Engineer: The target is a CBS domain-containing protein from Paenibacillaceae: MKVRDFMIKDVHTVNENAKVSDILQLFVSKRINGAPVVDEAGRLMGMVSDGDILRYINPSRQTVYDMFSYVFVQQPEELEEALSYKTGTPARKIMKKNAQFVSPDQDLEEALGILAKHHFKKLPVVNADKQVVGVISRGDLLKQIATRLNELNRDTVGS

The starting design is a 64-residue minibinder: SPTPEEVILRFFKYAKENGMPKNVEEAVREFKKWLKKNIPDPVDREWYLTNFKHHMKKVEKLLQ

The predicted pose of the binder on its target:
Amino acid sequence: MKVRDFMIKDVHTVNENAKVSDILQLFVSKRINGAPVVDEAGRLMGMVSDGDILRYINPSRQTVYDMFSYVFVQQPEELEEALSYKTGTPARKIMKKNAQFVSPDQDLEEALGILAKHHFKKLPVVNADKQVVGVISRGDLLKQIATRLNELNRDTVGS
Amino acid sequence: SPTPEEVILRFFKYAKENGMPKNVEEAVREFKKWLKKNIPDPVDREWYLTNFKHHMKKVEKLLQ
Repeated sequence: MKVRDFMIKDVHTVNENAKVSDILQLFVSKRINGAPVVDEAGRLMGMVSDGDILRYINPSRQTVYDMFSYVFVQQPEELEEALSYKTGTPARKIMKKNAQFVSPDQDLEEALGILAKHHFKKLPVVNADKQVVGVISRGDLLKQIATRLNELNRDTVGS
Repeated sequence: SPTPEEVILRFFKYAKENGMPKNVEEAVREFKKWLKKNIPDPVDREWYLTNFKHHMKKVEKLLQ
């Protein structure tokens, strides 16, 4: 069983220069919670999730440098304030850069091992040119395994 | 790549040695010029500029 036999080929990707606001719109419109981040050639740069966005926009304390008086002041940040400037941030600044991936020619068992070992919901599938050609989601993979188990039972015993 | 805070600090040090802007409007103008000389990627420049404008709004409020 190969990764290409189980991967989702209709992949929604995010350009590395896409804004956080664009990522949110994509997630809502396509009803997804994570996507590969790619360059102009479609090569994998990282992964971004709804959790990555939430962690990024979460209000935090900020250090302000008053360059006119040469002092540093720390101020709390409100959510509306964070949204006013953080939603324009490029995807490559918030993505997980060291995303694990698999090739379409790898055995499915390797992808299962990665998904089982880590808390990833999705695993990008990358060809020899480092271009994203698919994704394997934990949920979709389990559904396909169940389907194949039902097929194997019918072929062997129902006779 | 450096954080927006790190870039703001580098500009602040540059301005201290080369002439401090008189107000927020001039600071933003001079920061744009400095970004063009120091940050090659135009998408990064826009990211740093957006963060700098927000930073300067907070500075302006502190002056009031």

Where do they meet?

Analyst: The binder's third helix runs from the target's R92 and K93, past Y85 and E81, to the strands and loop bearing V64, Y65, M67 and F68. Its first helix and the following loop also cover that strand region. All structures and binding changes here are computed predictions, not lab measurements.

Engineer: Is this binder improved by N23→V with H54→W?

Analyst: It appears not; predicted binding worsens sharply. The binder's H54 hydrogen-bonds to target E81 and rests against Y85, while its loop residue N23 only grazes F68. The mutant has no reliable placement, and the two replacements' effects can't be separated.

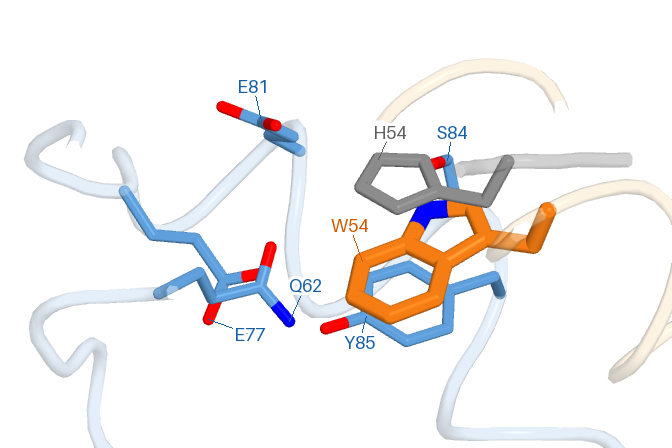
H54→W overlaid on the earlier pose near target E81 and Y85, with the old side chain gray, the new one orange and target residues blue. The close-ups each come from a single predicted structure, whose polar contacts are dashed; the text goes by what most predictions agree on, which may be fewer bonds.

Engineer: Does H54→N alone help or hurt?

Analyst: It hurts predicted binding badly, leaving no dependable pose. In this background, the smaller asparagine may not maintain histidine's contacts with target E81 and Y85.

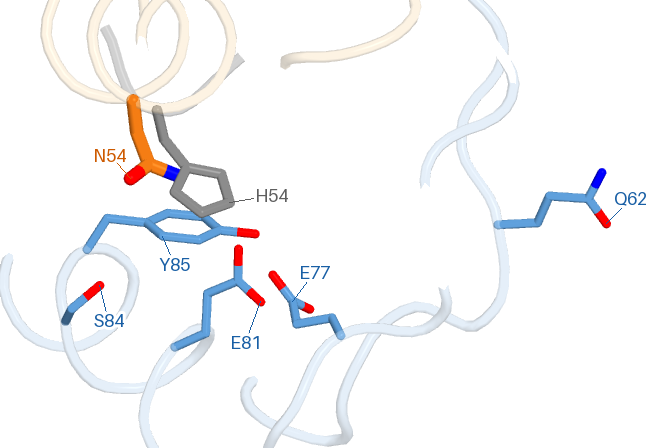
H54→N beside target E81, S84 and Y85.

Engineer: Claim: the mutant with F11→I and K22→F binds better than the working design. Agree or disagree?

Analyst: Disagree; it is predicted to bind far worse, with no clear pose. The binder's F11, in the first helix, has no steady target contact, and its loop residue K22 only brushes F68, so the contacts don't explain the loss.

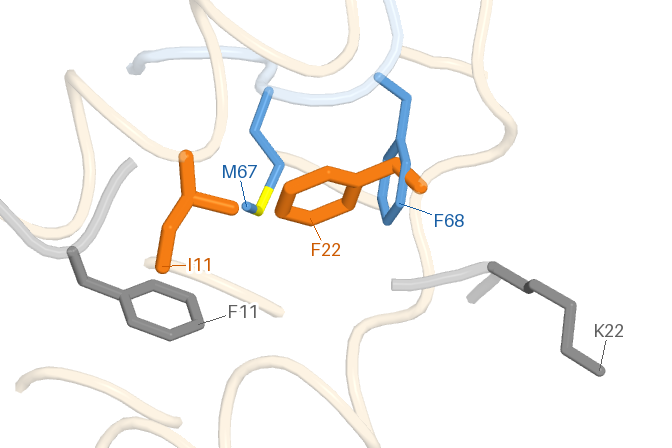
F11→I and K22→F overlaid on the earlier pose, near target M67 and F68.

Engineer: Is M20→I with P21→W better, worse or the same?

Analyst: About the same, as modelled. In this binder loop, I20 gives up methionine's contacts with target M67 and Y70, while W21 keeps proline's contact with M67 and adds F68. The binder's M56 also loses F68, and its V59 loses D66. The larger ring may offset these losses, but neither replacement is kept.

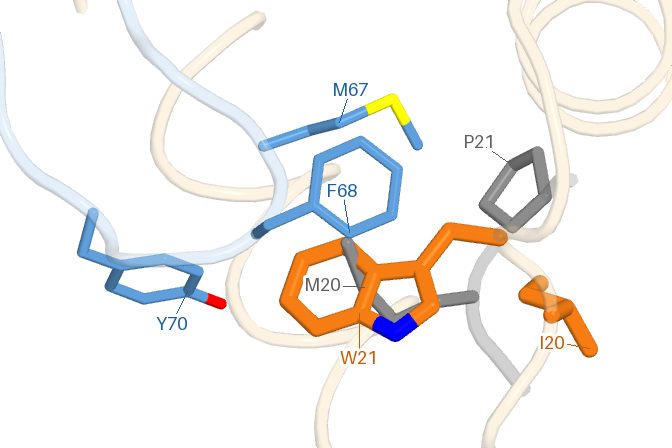
M20→I and P21→W beside target M67, F68 and Y70.

Engineer: Is the binder improved by L9→K with H55→L?

Analyst: It appears not; computed binding worsens, and the pose becomes uncertain. The binder's L9 lies against target Y65 and F72. Its H55 touches V64 and Y65 and hydrogen-bonds to the Y65 backbone, which a leucine side chain cannot do. Either replacement could be responsible.

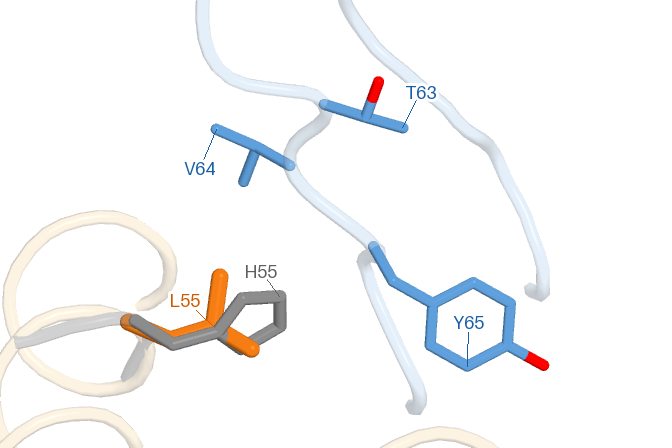
H55→L beside target T63, V64 and Y65.

Engineer: Do V43→L and T50→N together help or hurt?

Analyst: They hurt greatly in the prediction, which settles on no pose. In the third helix, V43 sits against target N17 and P90, and T50 against Y85. Both are compact, beta-branched residues, and longer ones may fit poorly, though neither replacement is isolated.

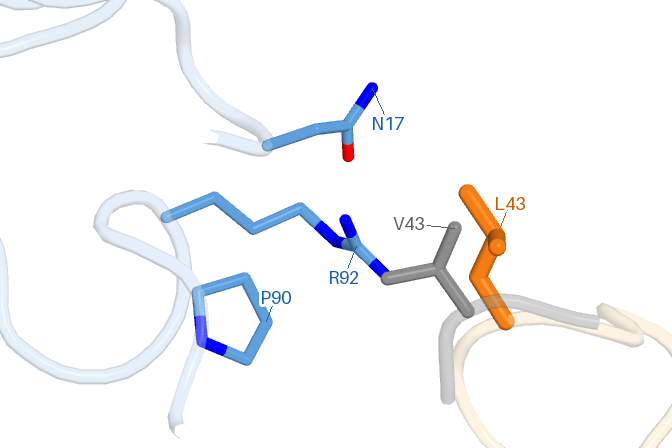
V43→L near target N17, P90 and R92.

Engineer: Claim: L9→K alone makes a better binder. Agree or disagree?

Analyst: Disagree; it is expected to bind worse and can't be placed reliably. The target's Y65 and F72 rings probably suit a hydrophobic leucine better than a charged side chain. This replacement could account for the earlier loss alongside H55→L.

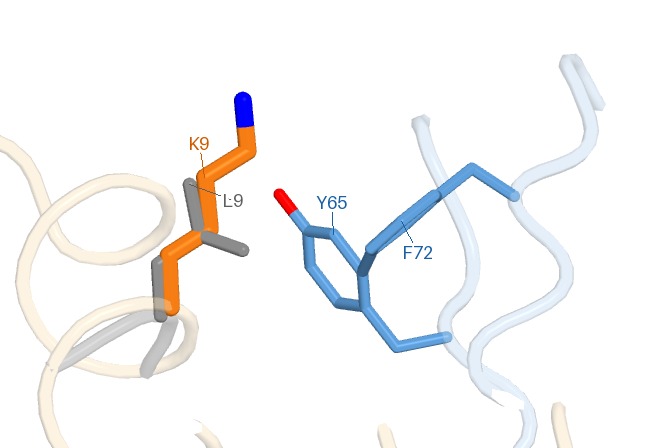
L9→K beside target Y65 and F72.

Engineer: Is E5→K with I8→K better, worse or the same?

Analyst: Far worse, by prediction, with no trustworthy pose. In the first helix, E5 just grazes target T63, and I8 has no steady partner on the target. Those contacts don't explain it, though added positive charge might contribute.

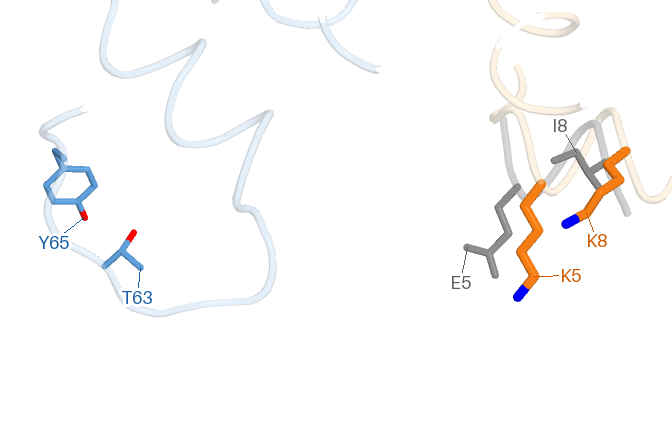
E5→K and I8→K near target T63 and Y65.

Engineer: Is the binder improved by A15→Q?

Analyst: It appears not; predicted binding hardly changes. This first-helix alanine makes no lasting target contact, and glutamine only brushes M67, perhaps too lightly to matter. The starting sequence remains the working design.

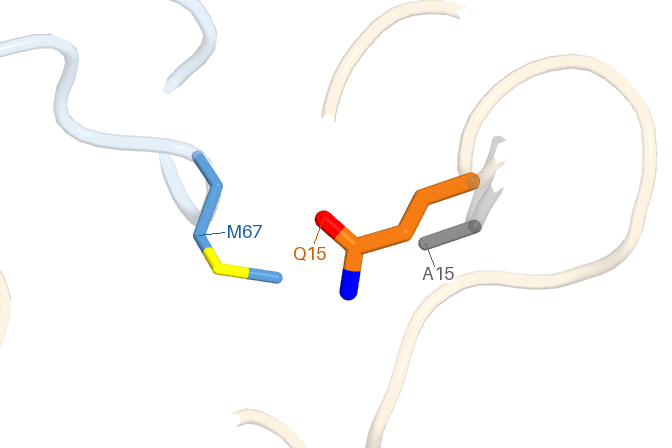
A15→Q near target M67.

Engineer: Does A15→R with L63→K help or hurt?

Analyst: It helps predicted binding, and this mutant becomes the working design. R15, like alanine, has no steady target contact. K63, at the end of the third helix, keeps leucine's contact with target F68, plausibly through its hydrocarbon stem. Elsewhere, the binder's A27 meets target M67, L62 meets D66, and K58 hydrogen-bonds to the P76 backbone, while M56 loses F68. The gain may come from that resettling, but neither replacement can take sole credit.

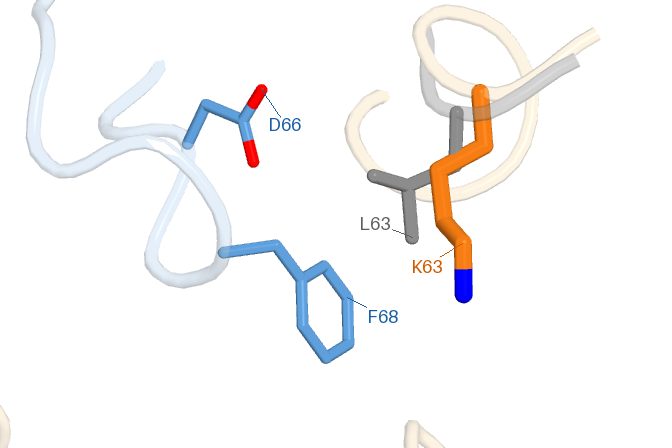
L63→K beside target D66 and F68.

Engineer: Claim: adding F11→E and H54→N beats the working design. Agree or disagree?

Analyst: Agree; it is predicted to bind better, and both are carried forward. N54 still touches target Y85 but loses histidine's contacts with E81, and E11 grazes M67 where phenylalanine had no steady contact. The binder's E5 and I8 now lie against target Y65, with E5 hydrogen-bonding to it, while S1, L9 and M20 lose target K93, F72 and M67, respectively.

H54→N alone was very damaging in the starting design, so its effect seems to depend on the surrounding sequence. The new hold on Y65 may compensate.

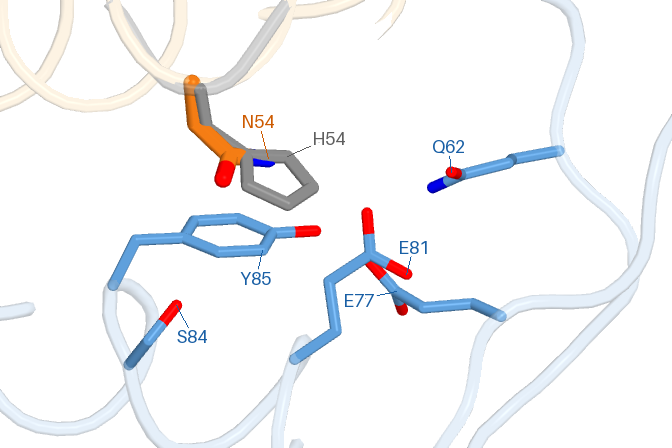
H54→N near target E77, E81 and Y85.

Engineer: Is K58→M better, worse or the same?

Analyst: Better, as computed, and it joins the working design. In the third helix, K58 hydrogen-bonds to target Q62, forms a salt bridge with E77, and touches V64 and E81. Methionine keeps only the last two contacts, but the binder's N54 gains a hydrogen bond to E81 and V59 reaches V64, while I8 leaves Y65. A flexible, nonpolar side chain probably suits the surface around V64 well enough to outweigh the lost polar bonds.

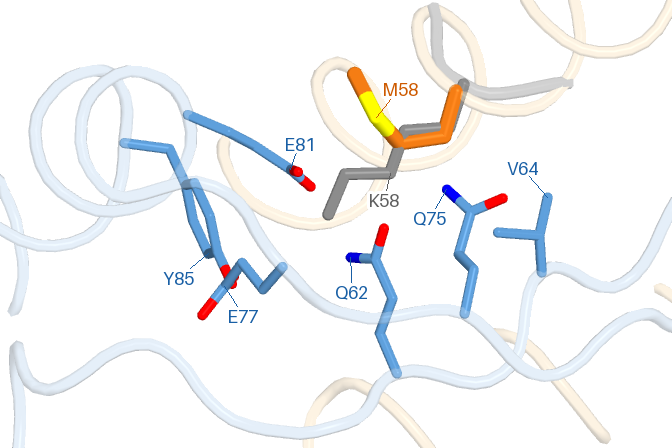
K58→M among target Q62, V64, E77 and E81.

Engineer: Is the binder improved by L9→E with F52→I?

Analyst: It appears not; modelled binding falls steeply, and no clear pose emerges. The binder's L9 rests on target Y65, and its third-helix F52 on M67. A charge at position 9 may again spoil hydrophobic packing, although losing the ring at 52 could also matter.

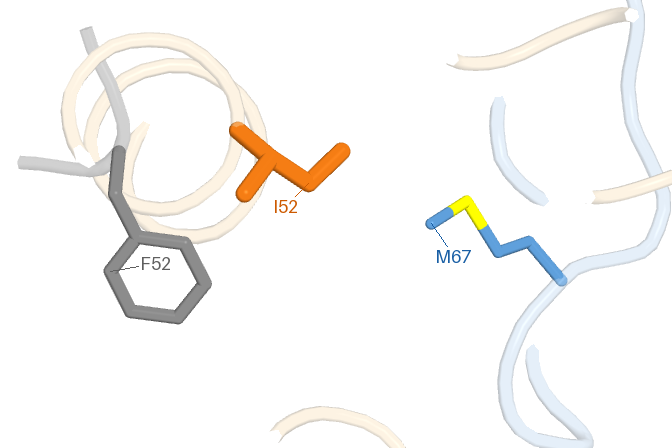
F52→I beside target M67.

Engineer: Do S1→D and K63→R help or hurt?

Analyst: Neither, in the prediction, so they aren't kept. At the binder's N-terminus, aspartate only skims target K93, as serine does. K63 by now only brushes target F68, whereas R63 lies against F68 and D66 and forms a salt bridge with D66. Salt bridges often add little where water competes, which may apply here.

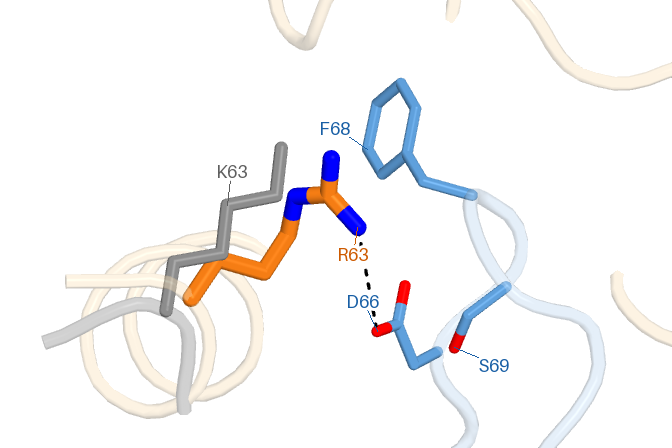
K63→R near target D66, F68 and S69.

Engineer: Claim: H55→Y makes a better binder. Agree or disagree?

Analyst: Disagree; predicted binding is far worse, with no dependable placement. The binder's H55 fits against target V64 and Y65 and bonds to the Y65 backbone. Tyrosine is larger and holds its polar group farther out, so it probably can't reproduce that geometry.

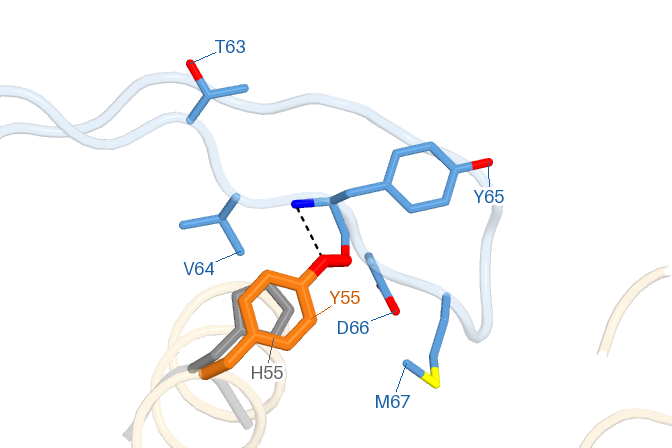
H55→Y beside target V64, Y65 and D66.

Engineer: Is V24→Y better, worse or the same?

Analyst: Much worse, as modelled. V24, in the binder's second helix, sits against target F68. Tyrosine may crowd that spot, but the mutant's pose is too uncertain to tell.

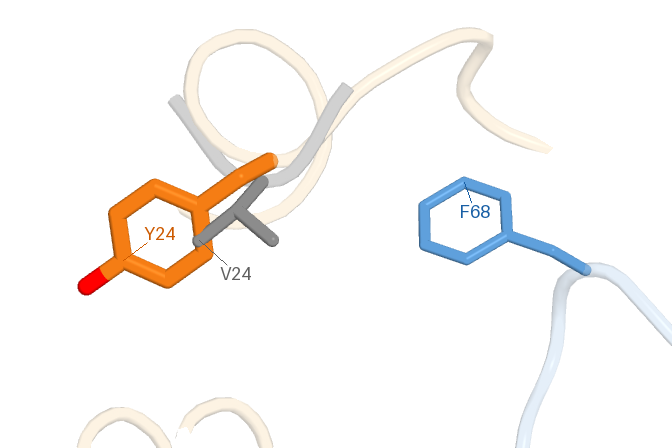
V24→Y beside target F68.

Engineer: Which design comes out best overall?

Analyst: The one carrying F11→E, A15→R, H54→N, K58→M and L63→K. It is predicted to bind far better than the start, with a confidently modelled interface.

Its sequence is: SPTPEEVILREFKYRKENGMPKNVEEAVREFKKWLKKNIPDPVDREWYLTNFKNHMKMVEKLKQ

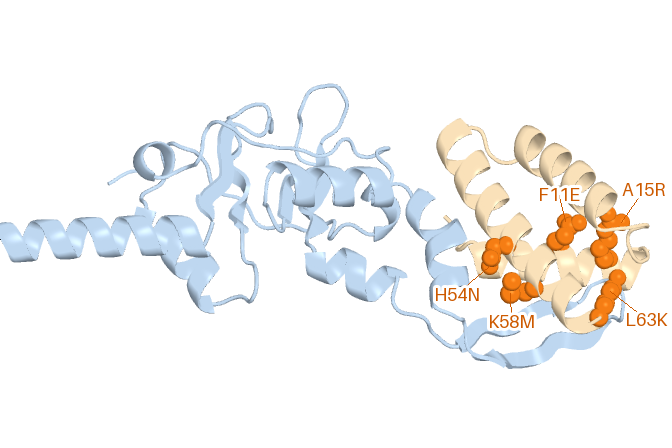
The final complex, with the target pale blue, the binder pale orange and side chains that differ from the start as orange spheres.

Engineer: What does this target want from a binder?

Analyst: The predictions favor mostly hydrophobic cover for the target's strands and loop. The binder's L9 and F12 lie on Y65; its F12, P21, V24, F52 and M56 surround M67 and F68; and its M58, V59 and L62 cover V64. At position 58, methionine is favored over lysine.

Polar side chains supply specific bonds: binder H55 to the target's Y65 backbone, E5 to Y65, and N54 to E81, though asparagine there is tolerated only alongside other replacements. At the start of the third helix, acidic D41 and D44 pair with the target's R92 and K93 patch. Nearby, binder V43 and W47 cover P90, and T50 and N51 meet Y85. Several of these roles, including those of F12, W47 and the aspartates, rest on modelled contacts alone.

The predictions argue against a charge at binder position 9 and against tyrosine at 24 or 55. They also disfavor the pairs V43→L with T50→N, E5→K with I8→K, and F11→I with K22→F, so even positions with little target contact can't be assumed free to change.